# Minibinder swaps against a bacterial CopG-domain protein

The target is a bacterial ribbon-helix-helix protein containing a CopG domain.

Target sequence: MAKPRVNIRISTKLYAQLCEAADKPGVTKTAIVEDALRAWFDPEARSVLEERLLVRMDAYDQRQADMERDLAFTYETLAHYVYYWLTRSEPIPEGERDIAHALGRKRFEYFLGQVALKLGSDQRSPAEHQYAESLEVVEQP

Starting design, a 75-residue minibinder: SAALDAIFDEMRAYVRKNAKTEKEYKFHMDFIDEFQEFFDKGEEANKDLGSPSFARTPKTLAQILLAAIEAHLMN

The site is helical. One target stretch runs from charged R69 and D70 past aromatic F73, Y81, Y84 and W85 to R88. Another presents F111, V115 and L119 among polar neighbors. Binder helices 2 and 3 cover most of this surface.

All structures, and all gains, losses and ties, are computed rather than measured. Each mutant is built on and compared with the reference, the best design so far.

## A2P+F27Q

The binder carrying A2P+F27Q outperforms the starting design in predicted binding and becomes the reference. In helix 2, Q27 keeps the backbone hydrogen bond to target Y84 and contact with W85, but gives up the ring's packing against Y84 and R88. Binder K23 gains a salt bridge to target E90, and binder F31 reaches target W85. Position 2 makes no steady contact, though this pair cannot separate the swaps.

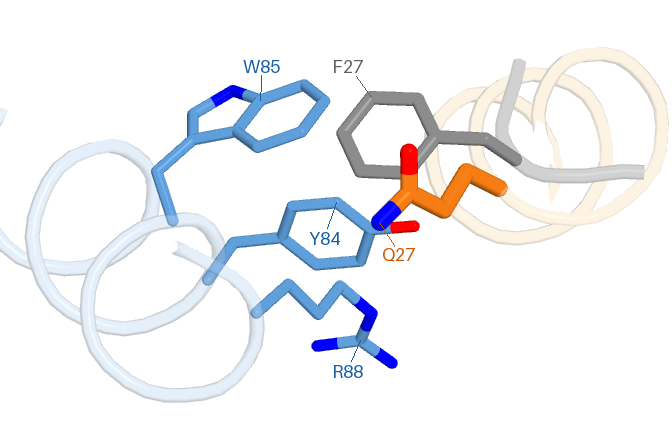
F27Q beside target Y84, W85 and R88, with the old side chain gray, the new one orange and target residues blue. Throughout, dashed lines are the polar contacts of just the one model drawn; some don't hold up in repeat predictions, and the text doesn't count them.

## A68S

Computationally, A68S binds more favorably than the reference and is carried forward. This helix 3 serine still touches target F111 and adds packing and a hydrogen bond with Y81. A small hydroxyl plausibly satisfies the tyrosine without crowding it.

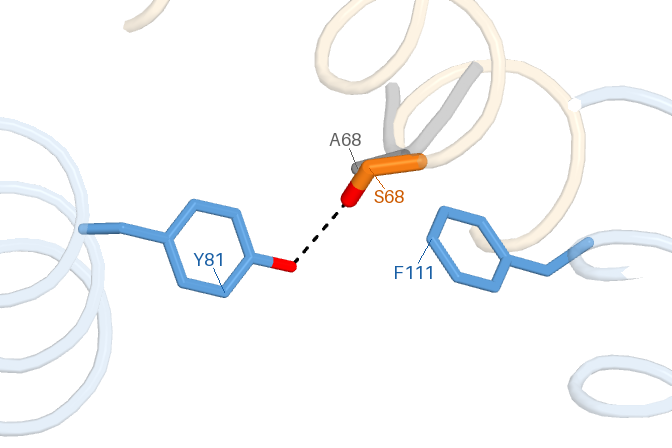
A68S with target Y81 and F111.

## Q27F

The modelled interaction of Q27F loses strength, so glutamine stays. The ring regains target Y84 and R88, but binder H28 and F31 lose target W85, and binder S68 loses its hydrogen bond to target Y81. Its local gains may come at its neighbors' expense.

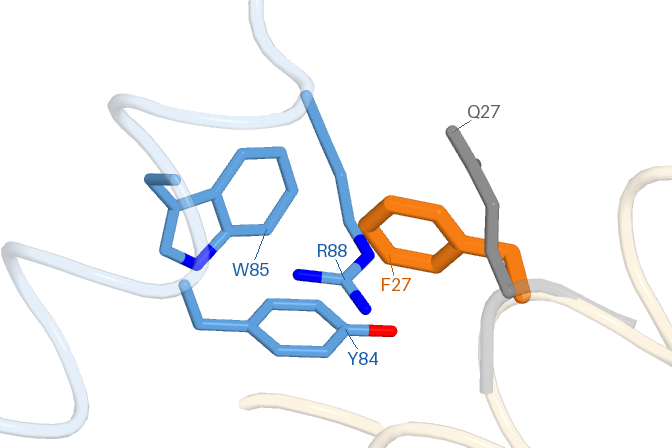
Q27F with target Y84, W85 and R88.

## L49K

Modeling suggests that L49K retains affinity, and the reference is unchanged. This loop leucine rests against target R69, whereas lysine finds no steady partner, so the contact appears dispensable.

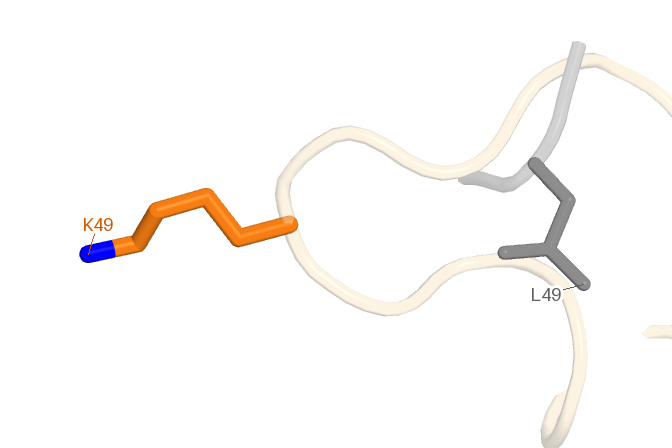
L49K, with the old binder overlaid on the new pose and no target residue near enough to draw.

## Q27F+L49K+Q63L

This mutant matches the reference in predicted binding and is not adopted. F27 makes the same trade as before, and K49 only grazes target R69. In helix 3, L63 keeps contact with target K118 and adds L119. Since Q27F alone hurts and L49K is neutral, that hydrophobic contact probably compensates.

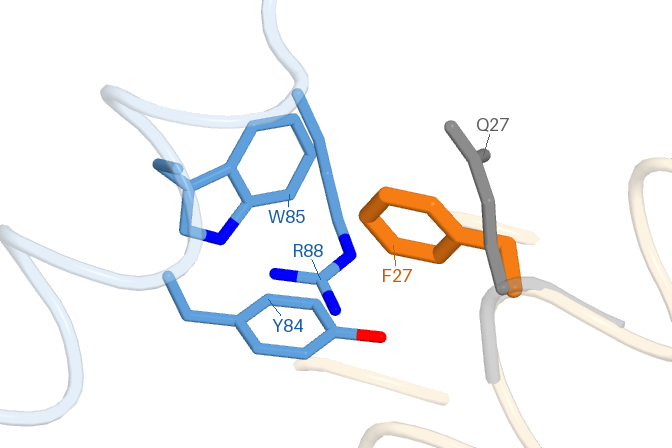
The Q27F swap of this mutant, near target Y84, W85 and R88.

## Q27F+P58L+Q63L

Computed binding is more favorable, and all three swaps enter the reference. F27 and L63 make the same contacts as in the previous mutant, while L58, like the proline, lies against target F73. Leucine may cover that ring better or steady helix 3, but its effect is not isolated.

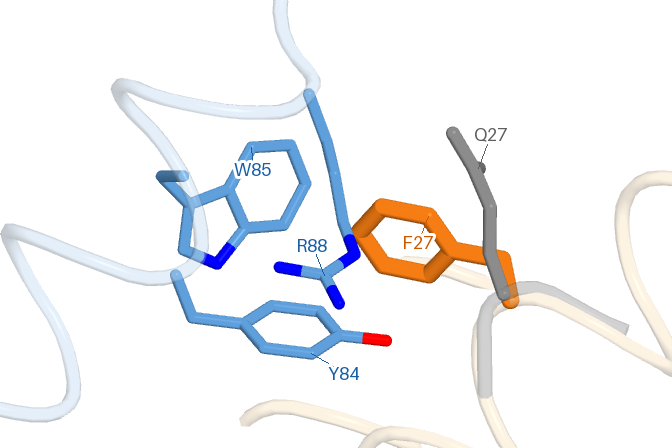
Q27F in this combination, facing target Y84, W85 and R88.

## E34T+A71Q

The predicted interaction weakens greatly, and the pair is dropped. Short, neutral T34 loses the glutamate's salt bridge to target R88, hydrogen bond to H80 and packing with Y84. Q71 still holds target R107, but binder positions 64, 68 and 71 all lose target F111, suggesting that glutamine is too bulky here. Either swap could dominate.

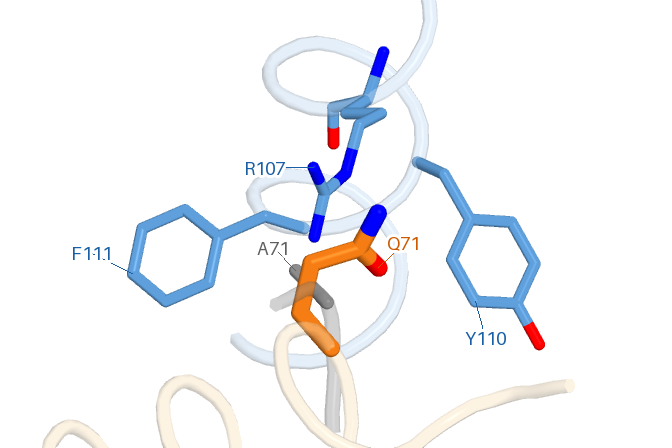
A71Q with target R107, Y110 and F111.

## F54L

Modeling suggests that F54L loses affinity, so phenylalanine stays. Its ring lies against target R69 and F73, whereas leucine only brushes R69 and D70. A broad, flat face probably suits the arginine and aromatic ring better.

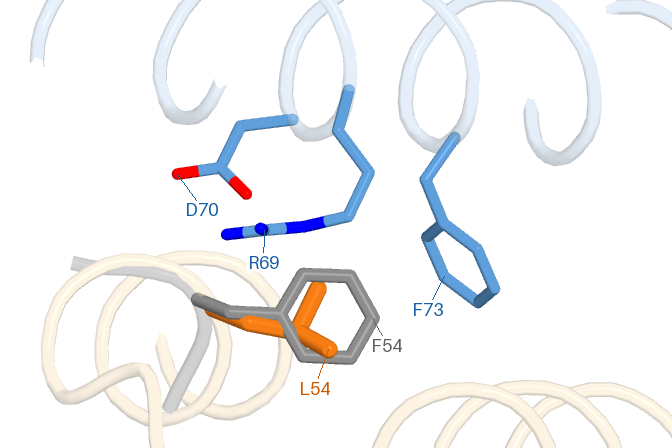
F54L with target R69, D70 and F73.

## G42V+A67H

This mutant falls far below the reference in predicted binding and is discarded. V42 meets target F73 more fully than glycine does, and H67 keeps alanine's contacts with target F111 and Q114. However, binder T60 and L63 lose target L119, and binder L66 loses target K118, as though added bulk displaces helix 3.

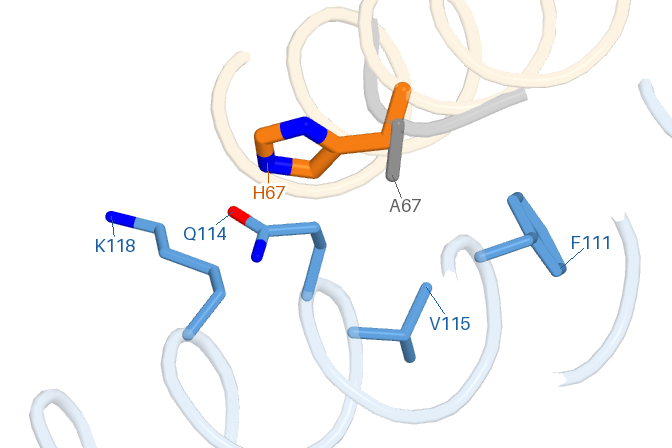
A67H with target F111, Q114, V115 and K118.

## L58A+L61Q+L66I

Computationally, this mutant binds far less favorably, and the reference stands. A58 scarcely reaches target F73, while I66 preserves contact with target K118. Q61 keeps its neighbors and adds hydrogen bonds to target T74 and T77. Those bonds may not repay burying an amide, although lost packing at binder position 58 could also explain the drop.

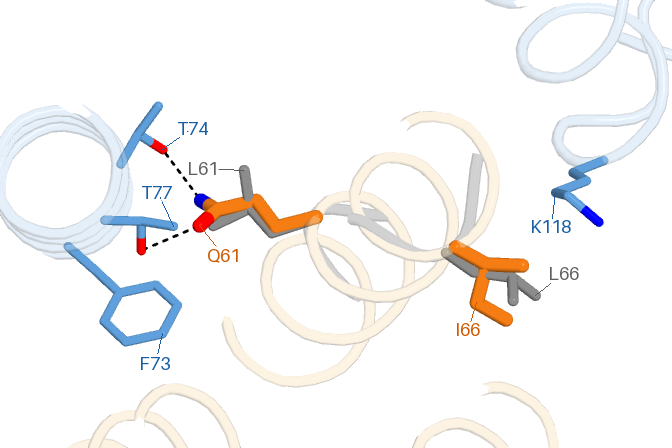
L61Q and L66I with target F73, T74, T77 and K118.

## G42V

The modelled interaction of G42V alone loses strength, so glycine stays. Valine adds packing with target F73, yet binder E70 loses its hydrogen bond to target Q114. The branched side chain may shift how the binder sits. The larger drop with G42V+A67H suggests that histidine adds its own penalty.

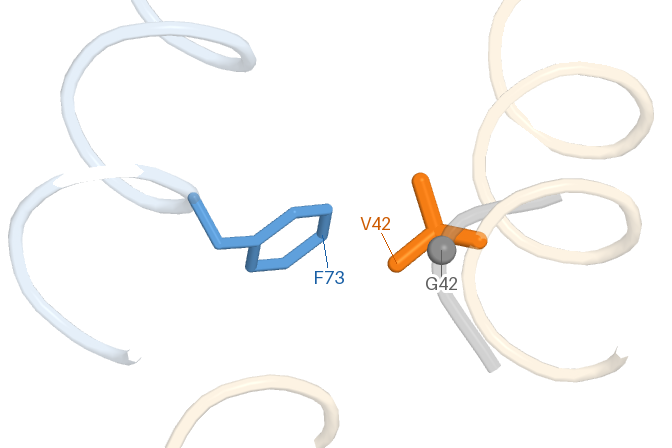
G42V beside target F73.

## H28F+E34D+L63Q

Modeling indicates lower affinity, and none of these swaps is kept. D34 retains target H80 and Y84 but loses the R88 salt bridge, presumably because aspartate is shorter. Q63 gives up target L119, and neither residue at binder position 28 makes steady contact here. Both losses could contribute.

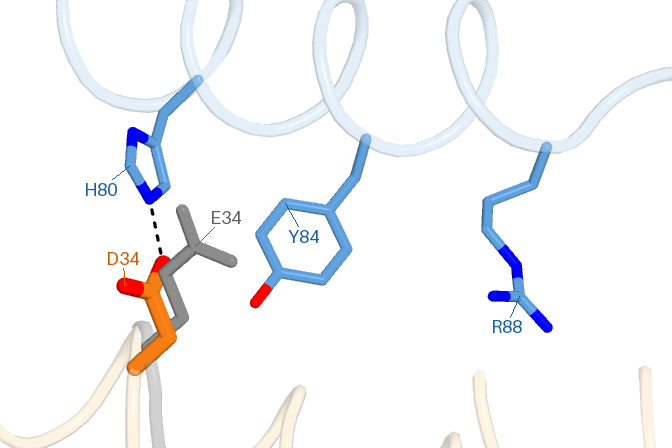
E34D with target H80, Y84 and R88.

## F38Y+A67L

This mutant underperforms the reference in predicted binding and is set aside. Y38 touches target F73, E76 and T77, just as phenylalanine does. L67 reaches target V115 and K118, but binder L63, I64 and L66 lose contacts with those same residues. The larger side chain seems to displace its neighbors.

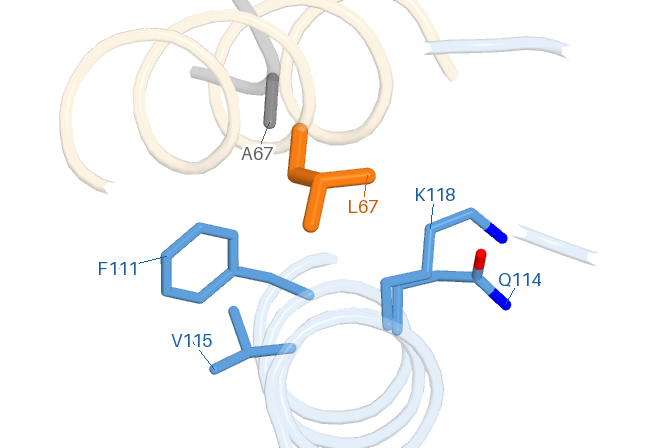
A67L with target F111, Q114, V115 and K118.

## D30E+A67E

Computed binding is less favorable, so the reference holds. E30 gains a salt bridge to target R88, and E67 gains one to target K118. Meanwhile, binder L63 and L66 lose their packing in the target's K118–L119 patch. As with histidine and leucine, size at position 67 may cost more than new contacts return.

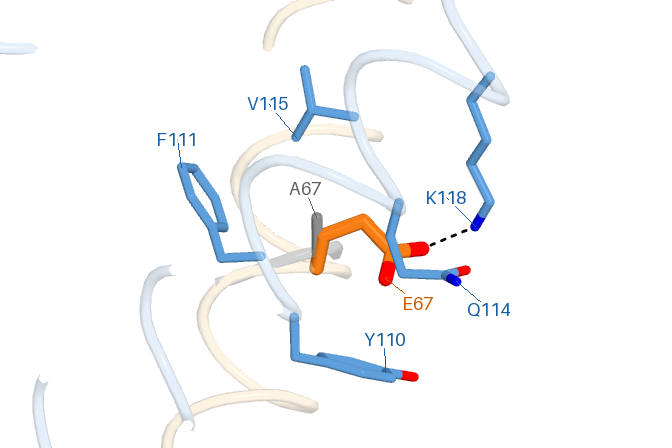
A67E with target Y110, F111, Q114, V115 and K118.

## I64L

The predicted interaction keeps its strength, and the reference retains isoleucine. Leucine holds target V115 but loses F111, and binder E70 loses its hydrogen bond to target Q114. The contacts do not explain why these losses are tolerated.

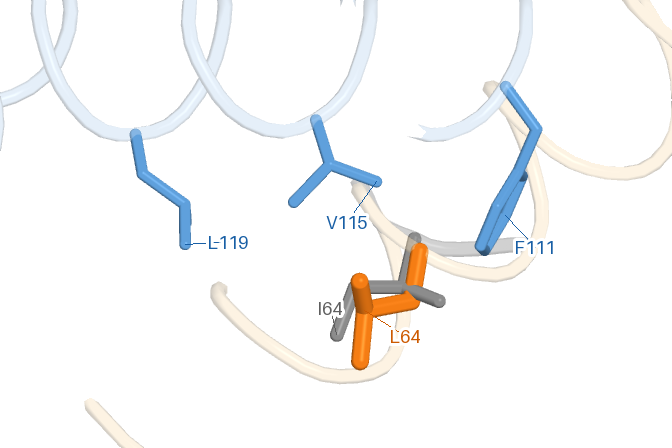
I64L with target F111, V115 and L119.

## F35L+S53P

Modeling suggests a loss of affinity, and the pair is dropped. L35 lacks the ring's contacts with target H80 and Y81. P53 cannot donate serine's hydrogen bond to target D70. Each swap removes an interaction, so the cause is unresolved.

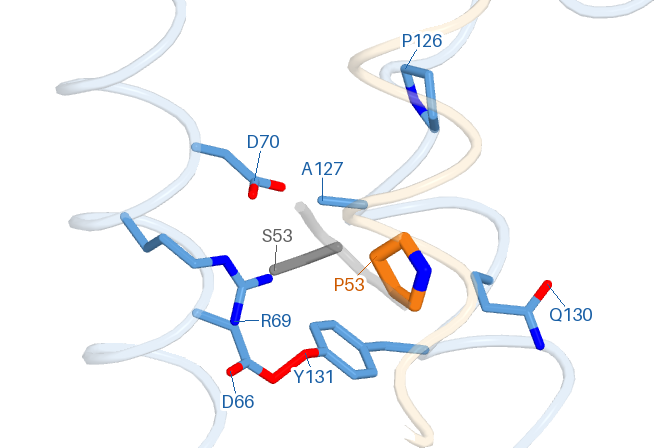
S53P near target D66, R69 and D70.

## P2A+T60S+M74P

This mutant trails the reference in predicted binding and is not kept. Position 2 still has no steady contact, and S60, a methyl group smaller, only skims target L119. P74 loses methionine's packing along target K106, R107 and Y110 and its backbone hydrogen bond to R107. A loosened binder tail is a plausible cause, though not an isolated one.

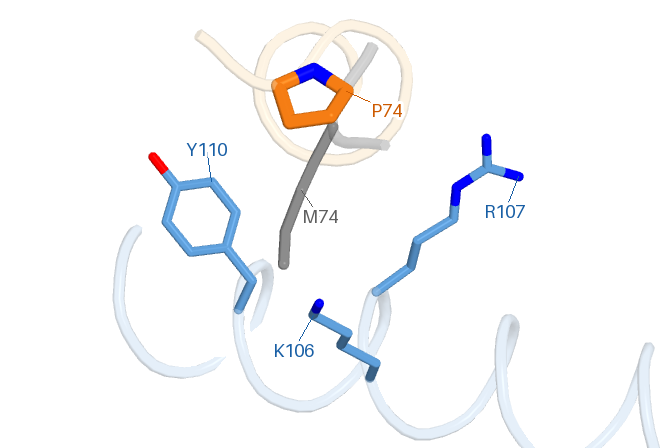
M74P with target K106, R107 and Y110.

## Overall best: A2P+P58L+Q63L+A68S

The best design is the reference established by Q27F+P58L+Q63L, with position 27 back at its original phenylalanine. It is predicted to bind far better than the start, and its interface is modelled with confidence.

Final sequence: SPALDAIFDEMRAYVRKNAKTEKEYKFHMDFIDEFQEFFDKGEEANKDLGSPSFARTLKTLALILLASIEAHLMN

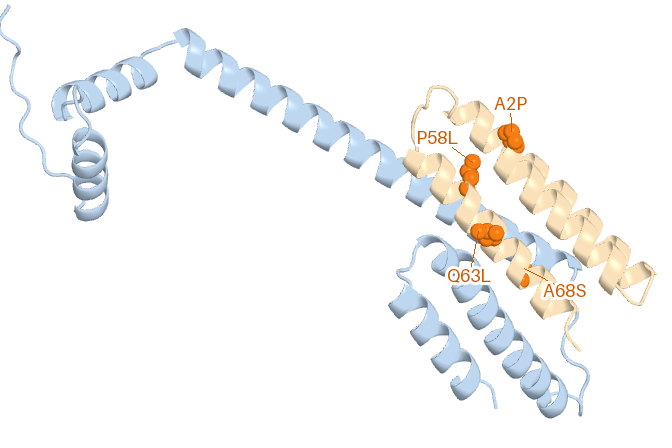
The final complex, with the target pale blue, the binder pale orange and side chains that differ from the start as orange spheres.

## What this target wants

The predictions favor an aromatic face on binder helix 2, including F31, F35, F38 and F39, along the target helix from F73 to Y84. Binder F54, L58 and L61 add hydrophobic cover around target F73. Leucine at binder position 63 appears to suit target K118 and L119, position 64 accepts isoleucine or leucine, and M74 lies along target K106, R107 and Y110.

The favored polar residues are binder E34, long enough to reach target R88, and S53, which bonds to target D70. Serine also beats alanine at position 68, although its hydrogen bond to target Y81 is not a steady feature of the final model.

The predictions disfavor valine at binder position 42 and leucine at 54. With less certainty, because the swaps come in groups, they argue against enlarging A67 or A71, shortening E34, F35 or L58, making L61 polar, and placing proline at 53 or 74. Added hydrogen bonds or salt bridges do not ensure better predicted binding when nearby packing is lost.